# Fitting a nanobody to a Deinococcus DUF3830 protein

How does a binder hold a surface that mixes exposed aromatic rings, opposite charges and open stretches of backbone? This site on a DUF3830 domain-containing protein from Deinococcus asks for nonpolar packing in some places and well-aimed polar groups right beside them. Every structure here, and every gain, loss or tie, is a computed estimate rather than a measurement.

Target sequence: MITAPVYLYDPPSPPRPTQIRRVEGSQTIWTIPIPAELSRQSAQLGLGGLWISLCPTGGVIAASACETWQLNPETGERLNSWPGELWTAQTDAVVLVTDRSRSFDALDVFTFQATVVRATGPHAVTGQLSARPDCGGFDVLGLRWMRETLRLSARDGCGLWTKRFGETP

Starting nanobody: QVQLVESGGGLVQAGGSLRLSCGASGTPISIAKFGWYRQASGKQRELVASIDNDGSTKYADSVKGRFTISRDNAKNTVYLQMNSLKPEDTAVYYCKALRDLPGSSRNYWGQGTQVTVSS

A model of the two together, with the target as the first chain:
């Protein structure tokens, strides 16, 4: 029987701390504790690694207060630590957001600073999305790296659309 | 699925009070920003009051001192207390939530509740 690996987030159960485990079938392969002041916000596989976004505990936290750990998925070894929150992990890229803001009570504007991590290294991208005329407010649906650009997907009253940022040659 | 349902509207005499409620389902209100908007017949929808998840509040000049936005995380409900109501406050009142999270930033609207202030 072939069992795929499963990565479990265990919330704190005193005296056991918050932790992440890799499990294959019924067997725990490794366990990593998470500091008490941080909680997992996201976890994804990408670039051959396990990427875990960790933020201070409590309510909504600014992206600049989060960090993302890059782990070896087979051993649980922390290979690197990146500032920001994880938005998406892909086979060829991982998108981290280090700062973002969204206006609520003014013109609807979404602003972000991102690091796109690739095998060749990190690539900084910044961007801003404003509401389209006569389409109402918008939803930001995600960020993805594709065809050497960072692509923001959005939806408004006029439908789905995409905006590109940070093209590379 | 996130849903917002407003209640508490109705007909009230000028100088009276109403409390609007916005009940949320499908998300804790603790992770979202909330606001009340209103739209009078034939006019654009305008922001009346907002509350951030840290409790910070903002008000339109036309309602300062008369309206109070608040929330009760345990009841997953946001309120708008409206005092000293004027006929100019007559409108459909809408609740809006902004869930600005890692991976997405989405707005949600209720269907609205009518407030009518008679002279």
């Amino acid at each position: 029987m072939i069992t795929a690996p499963v990565y479990l987030y265990d919330p704190p159960s005193p005296p056991r701390p918050t932790q992440i485990r890799r499990v294959e079938g019924s067997q725990t392969i490794w366990t990593i504790p998470i500091p008490a002041e941080l909680s997992r916000q996201s976890a994804q596989l990408g670039l051959g690694g396990l990427w875990i976004s960790l933020c201070p505990t409590g309510g909504v936290i600014a992206a600049s207060a989060c960090e993302t750990w890059q782990l070896n998925p087979e051993t649980g070894e922390r290979l690197n630590s990146w500032p920001g929150e994880l938005w998406t992990a892909q086979t060829d890229a991982v998108v981290l957001v280090t700062d973002r803001s969204r206006s609520f009570d003014a013109l609807d504007v979404f602003t972000f600073q991102a690091t796109v991590v690739r095998a060749t290294g990190p690539h900084a991208v910044t961007g801003q999305l404003s509401a389209r005329p006569d389409c109402g407010g918008f939803d930001v649906l995600g960020l993805r790296w594709m065809r050497e650009t960072l692509r923001l997907s959005a939806r408004d009253g006029c439908g789905l659309w995409t905006k590109r940022f940070g093209e590379t040659p | 699925q996130v849903q917002l349902v407003e209640s508490g509207g109705g007909l009230v005499q000028a100088g009276g009070s109403l409390r609007l409620s916005c009940g949320a389902s499908g998300t804790p209100i603790s992770i979202a920003k909330f606001g009340w908007y209103r739209q009078a017949s034939g006019k654009q929808r305008e922001l009346v009051a907002s509350i951030d998840n840290d409790g910070s509040t903002k008000y339109a000049d036309s309602v300062k001192g008369r309206f109070t936005i608040s929330r009760d995380n345990a009841k997953n409900t946001v309120y708008l207390q409206m005092n000293s109501l004027k006929p100019e406050d007559t409108a459909v009142y809408y609740c809006k939530a902004l869930r600005d999270l890692p991976g997405s930033s989405r707005n949600y609207w209720g269907q609205g509740t009518q407030v009518t202030v008679s002279s």

Numbering is sequential along each chain, not by an antibody scheme. At the start, the binder's Lys33, Ser50, Lys96 and Leu98 gather around the target's Phe104, while its CDR3 loop reaches the target's Glu85, Arg100, Arg102 and Phe138 to Val140. Each trial mutates the working design, the best binder so far, and is judged against it.

## The CDR3 tip and its neighbouring loops

Problem: What happens to binding with tyrosine in place of the binder's Pro102, in CDR3?

Solution: It likely goes down. Proline packs against the target's Glu85, whereas tyrosine offers that residue only a backbone hydrogen bond. The binder's Gly103 and Ser104 gain backbone bonds too, but these may not repay the loss of proline's packing and rigidity.

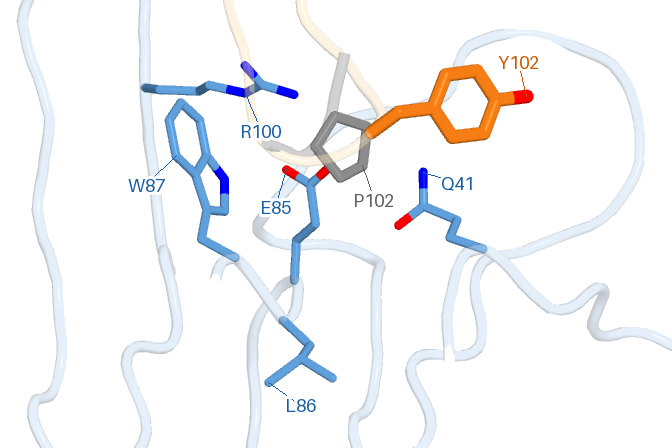
Tyrosine (orange) in place of Pro102 (gray), with target residues including Glu85, Trp87 and Arg100 in blue. In every panel, a dashed line is a polar contact in that particular model; the text counts only contacts that most of the models share.

Problem: What is the expected effect of tryptophan in place of Lys33, in CDR1, with arginine in place of Lys58, in CDR2?

Solution: They are expected to diminish binding sharply. Lys33 lies against the target's Phe104, Lys58 has no lasting contact, and the variant cannot be placed reliably on the target. A rigid indole may crowd Phe104, though neither mutation is tested alone.

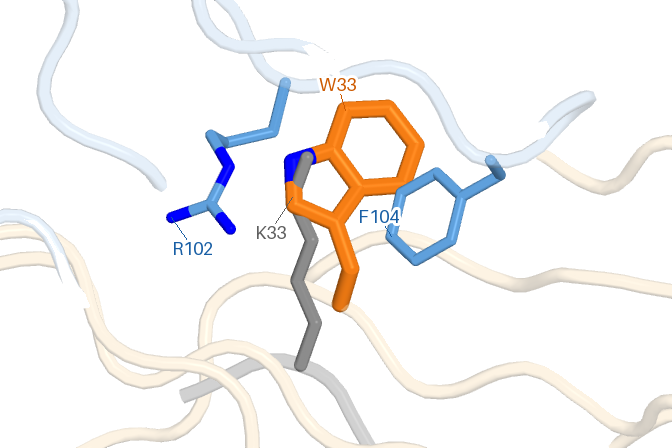
Tryptophan in place of Lys33, beside the target's Arg102 and Phe104.

Problem: Do glutamate in place of Gly103 and tyrosine in place of Ser104, both in CDR3, make a stronger binder?

Solution: No, a far weaker one is predicted. The original residues only graze the target around Trp87 and Leu141, and the variant yields no dependable complex. An acid near the target's Glu85 or a bulky ring in a tight turn could be responsible.

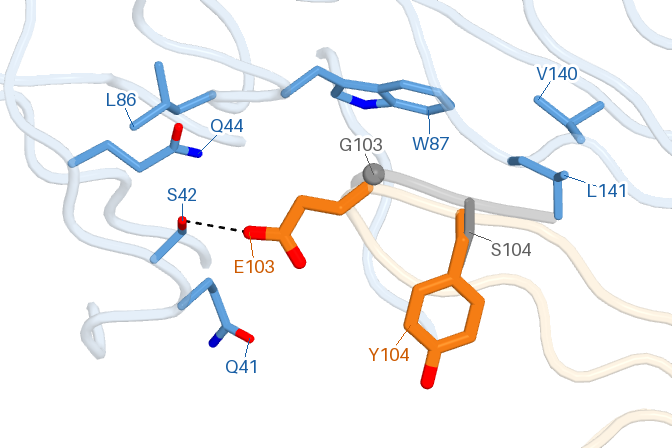
Glutamate in place of Gly103 and tyrosine in place of Ser104, near the target's Trp87, Val140 and Leu141.

## CDR3 along the target's strands

Problem: Does arginine in place of Gly103 render the binder less effective?

Solution: No, it is predicted to be more effective, and this becomes the working design. Where glycine hardly reaches the target, arginine packs on Leu86 and Trp87 and hydrogen-bonds through its backbone to Glu85. No salt bridge appears here, so the benefit plausibly comes from a long side chain lying against an aromatic ring. Elsewhere, the binder's Lys96 gains a salt bridge to the target's Asp108, while its Tyr37 loses a hydrogen bond to the target's Phe104.

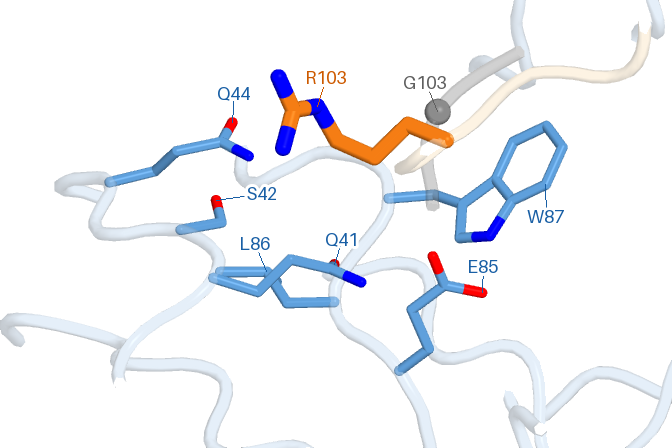
Arginine in place of Gly103, with the target's Glu85, Leu86 and Trp87.

Problem: In which direction does isoleucine in place of Pro102 push binding?

Solution: Steeply downward, by prediction. In the working design, proline rests on the target's Gln41 and Ile61; with isoleucine, no convincing bound arrangement emerges. Since tyrosine also fares worse here, proline's restraint on the backbone probably matters more than nonpolar bulk.

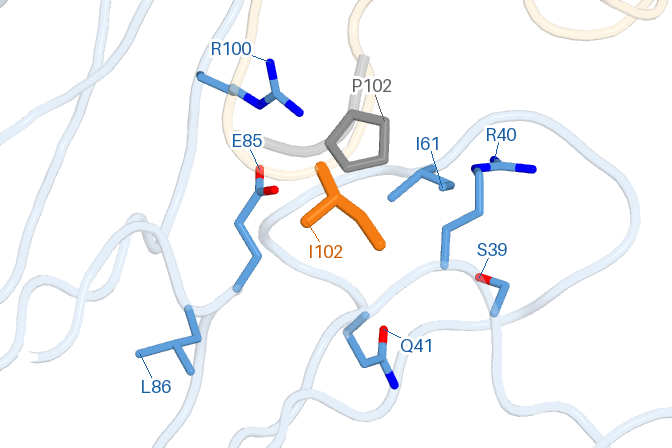
Isoleucine in place of Pro102, near the target's Gln41, Ile61 and Glu85.

Problem: Do leucine in place of Arg99, in CDR3, and glycine in place of Arg103 make a better or a worse binder?

Solution: A worse binder, in the model. Position 99 holds no stable contact with either side chain. Glycine gives up the packing on the target's Leu86 and Trp87 and the bond to Glu85, undoing the earlier gain, which may be explanation enough.

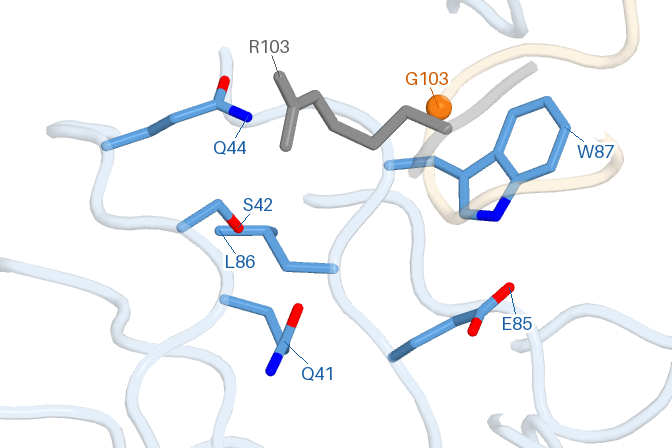
Glycine in place of Arg103, beside the target's Glu85, Leu86 and Trp87.

Problem: What happens to binding with threonine in place of the binder's Asp100, in CDR3?

Solution: It likely falls a long way. Aspartate forms a salt bridge with the target's Arg100 and packs on Ile61, while neutral threonine only brushes them. The binder's Arg106 also ends up near the target's like-charged Arg155. The lost ion pair is the simplest reading of the drop.

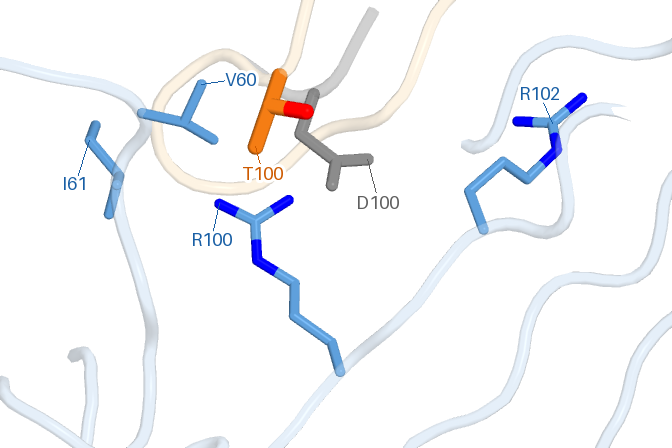
Threonine in place of Asp100, with the target's Ile61, Arg100 and Arg102.

Problem: What should we expect from serine in place of Arg99, together with glycine in place of Arg103?

Solution: They are expected to diminish binding greatly. Glycine again forfeits the hold on the target's Glu85, Leu86 and Trp87, and serine finds no steady partner. The fall exceeds that with leucine at 99, which that position's contacts do not explain; it may influence the loop's shape.

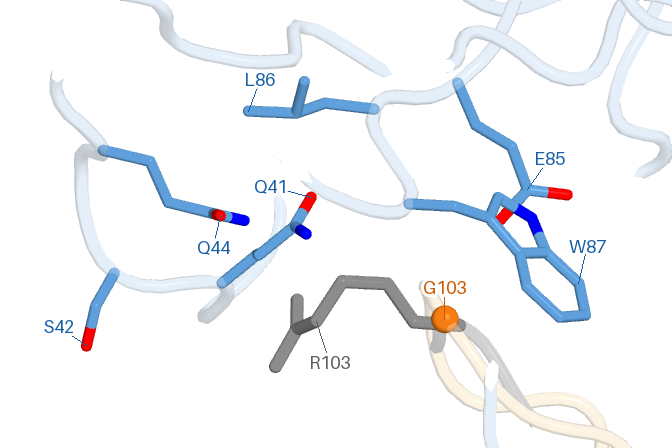
Glycine in place of Arg103, near the target's Gln41, Glu85, Leu86 and Trp87.

Problem: Is the variant with histidine in place of Arg103 and threonine in place of Ser104 a stronger binder?

Solution: No, it is modelled as much weaker. Histidine still packs on the target's Trp87, and trades the Glu85 bond for hydrogen bonds to Ser42 and the Leu86 backbone. Threonine keeps serine's backbone bond to the target's Arg100 and adds a bond to Val140. These contacts look favorable, so the cost may lie elsewhere: the salt bridge to the target's Asp108 disappears, and the binder's Arg106, though now paired with the target's Asp139, approaches its Arg155.

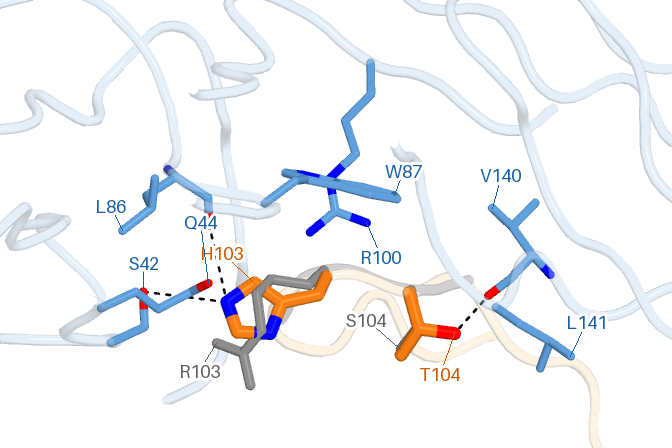
Histidine in place of Arg103 and threonine in place of Ser104, among the target's Ser42, Leu86, Trp87, Arg100 and Val140.

Problem: Does isoleucine in place of Arg103 make the binder less effective?

Solution: Yes, far less effective by prediction. Arginine's contacts with the target's Glu85, Leu86 and Trp87 give way to a complex too uncertain to read. Hydrophobicity alone seems insufficient, perhaps because a short, branched chain lacks arginine's reach and flexibility.

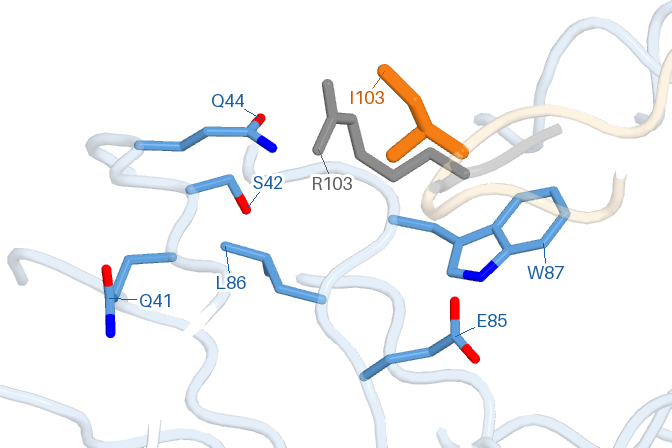
Isoleucine in place of Arg103, beside the target's Glu85, Leu86 and Trp87.

Problem: Which way does arginine in place of Ser104 move binding?

Solution: Far downward, in the calculation. Serine's backbone bonds to the target's Arg100, whereas the arginine variant has no reliable placement. A large cation may be both cramped and repelled there.

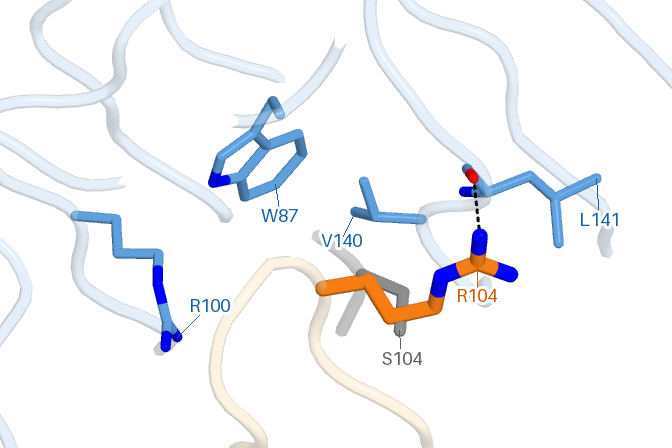
Arginine in place of Ser104, near the target's Trp87, Arg100, Val140 and Leu141.

Problem: Do serine in place of Arg103 and aspartate in place of Asn107, later in CDR3, give a better or a worse binder?

Solution: A much worse binder is predicted. Serine keeps the contacts with the target's Glu85 and Trp87 but loses Leu86. Asparagine's amide can donate hydrogen bonds to the target's Phe138 backbone and Asp139; aspartate cannot, and although it pairs with the target's Arg102, it brings negative charge beside Asp139. That mismatch is plausible as a cause, but the two mutations are not separated.

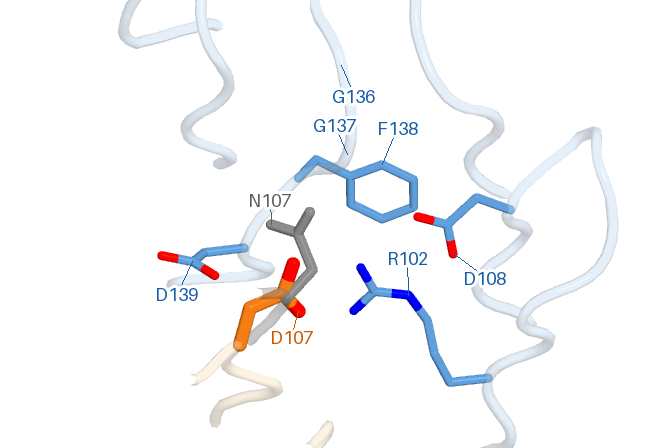
Aspartate in place of Asn107, with the target's Arg102, Phe138 and Asp139.

## Around the target's Phe104, Val60 and Ile61

Problem: What happens to binding with threonine in place of Ser50, in CDR2, and phenylalanine in place of Leu101, in CDR3?

Solution: It likely drops sharply. Threonine, like serine, packs on the target's Phe104. Phenylalanine settles against the target's Gln41, Cys55, Ile61 and Glu85 but lacks leucine's backbone bond to Arg100, and the salt bridge to the target's Asp108 goes too. The new packing may pull the loop out of position, though threonine could share the blame.

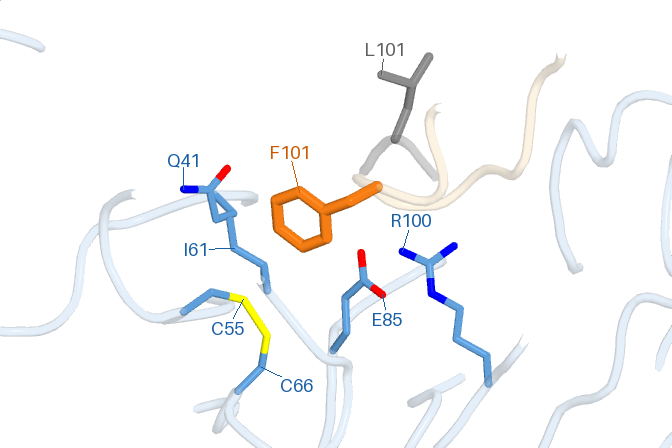
Phenylalanine in place of Leu101, among the target's Gln41, Cys55, Ile61, Glu85 and Arg100.

Problem: What is the expected effect of leucine in place of Gly35, in CDR1, with tyrosine in place of Leu101?

Solution: They are expected to enhance binding, and both pass into the working design. Glycine scarcely meets the target's Phe104, whereas leucine packs against it, as the binder's Tyr37 and Leu47 leave the ring and its Ser50 gains a bond to that residue's backbone. Tyrosine preserves the backbone bond to the target's Arg100. Filling space beside Phe104 is an attractive explanation, but neither mutation can claim the gain alone.

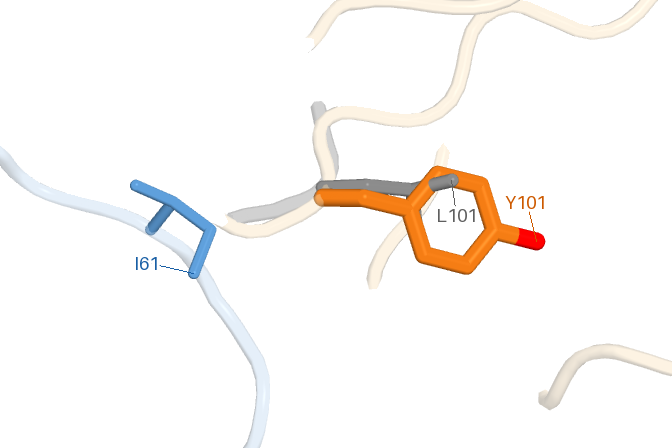
Tyrosine in place of Leu101, near the target's Ile61.

Problem: Do leucine in place of Ile31, in CDR1, and alanine in place of Ser56, in CDR2, make a stronger binder?

Solution: No, it is predicted to bind about as well, so the working design stays. Leucine covers the target's Gly59 and Val60 as isoleucine does, and alanine, like serine, only skims the target's Phe104. These conservative swaps apparently leave the fit much as it is.

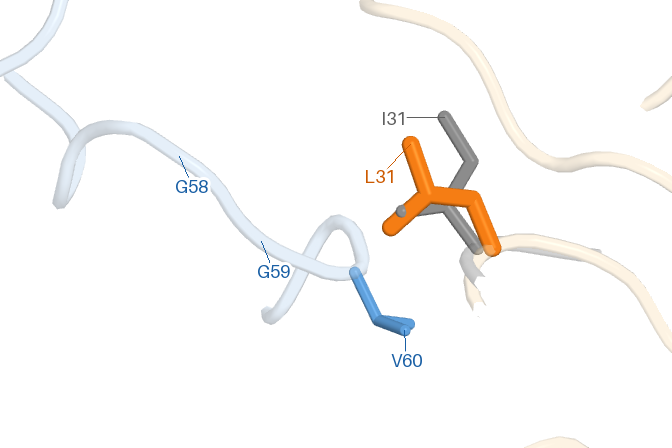
Leucine in place of Ile31, against the target's Gly58, Gly59 and Val60.

## The whole interface

The best design carries leucine in place of Gly35, tyrosine in place of Leu101 and arginine in place of Gly103. It is predicted to bind far better than the start, with a confidently modelled interface.

Final nanobody: QVQLVESGGGLVQAGGSLRLSCGASGTPISIAKFLWYRQASGKQRELVASIDNDGSTKYADSVKGRFTISRDNAKNTVYLQMNSLKPEDTAVYYCKALRDYPRSSRNYWGQGTQVTVSS

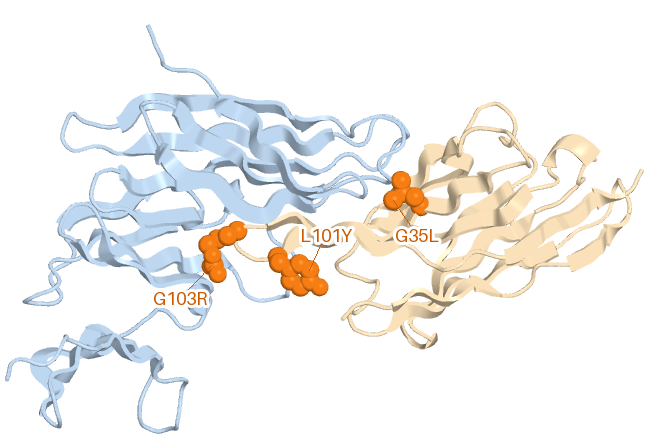
The final complex, with the target pale blue, the binder pale orange and side chains that differ from the start as orange spheres.

So what does this target want? The predictions favor close packing around its Phe104, supplied by the binder's Lys33, Leu35, Ser50, Asp52 and Lys58, and a branched nonpolar residue at binder position 31 over its Val60. In CDR3 they favor an acid at 100 for the target's Arg100, proline at 102, a long, flexible arginine at 103 against the target's Trp87, and a small serine at 104. Backbone bonds from the binder's Tyr101 and Ser104 hold the target's Arg100, while its Ser105, Arg106 and the neutral amide of Asn107 follow the target's Phe138 to Val140.

The predictions argue against replacing the proline, removing the acid, shortening the side chain at 103 or putting bulk at 104. With less certainty, since these changes come in pairs, they also disfavor tryptophan at 33 and an acid at 107. Added contacts seem to help only when the loop's existing fit survives.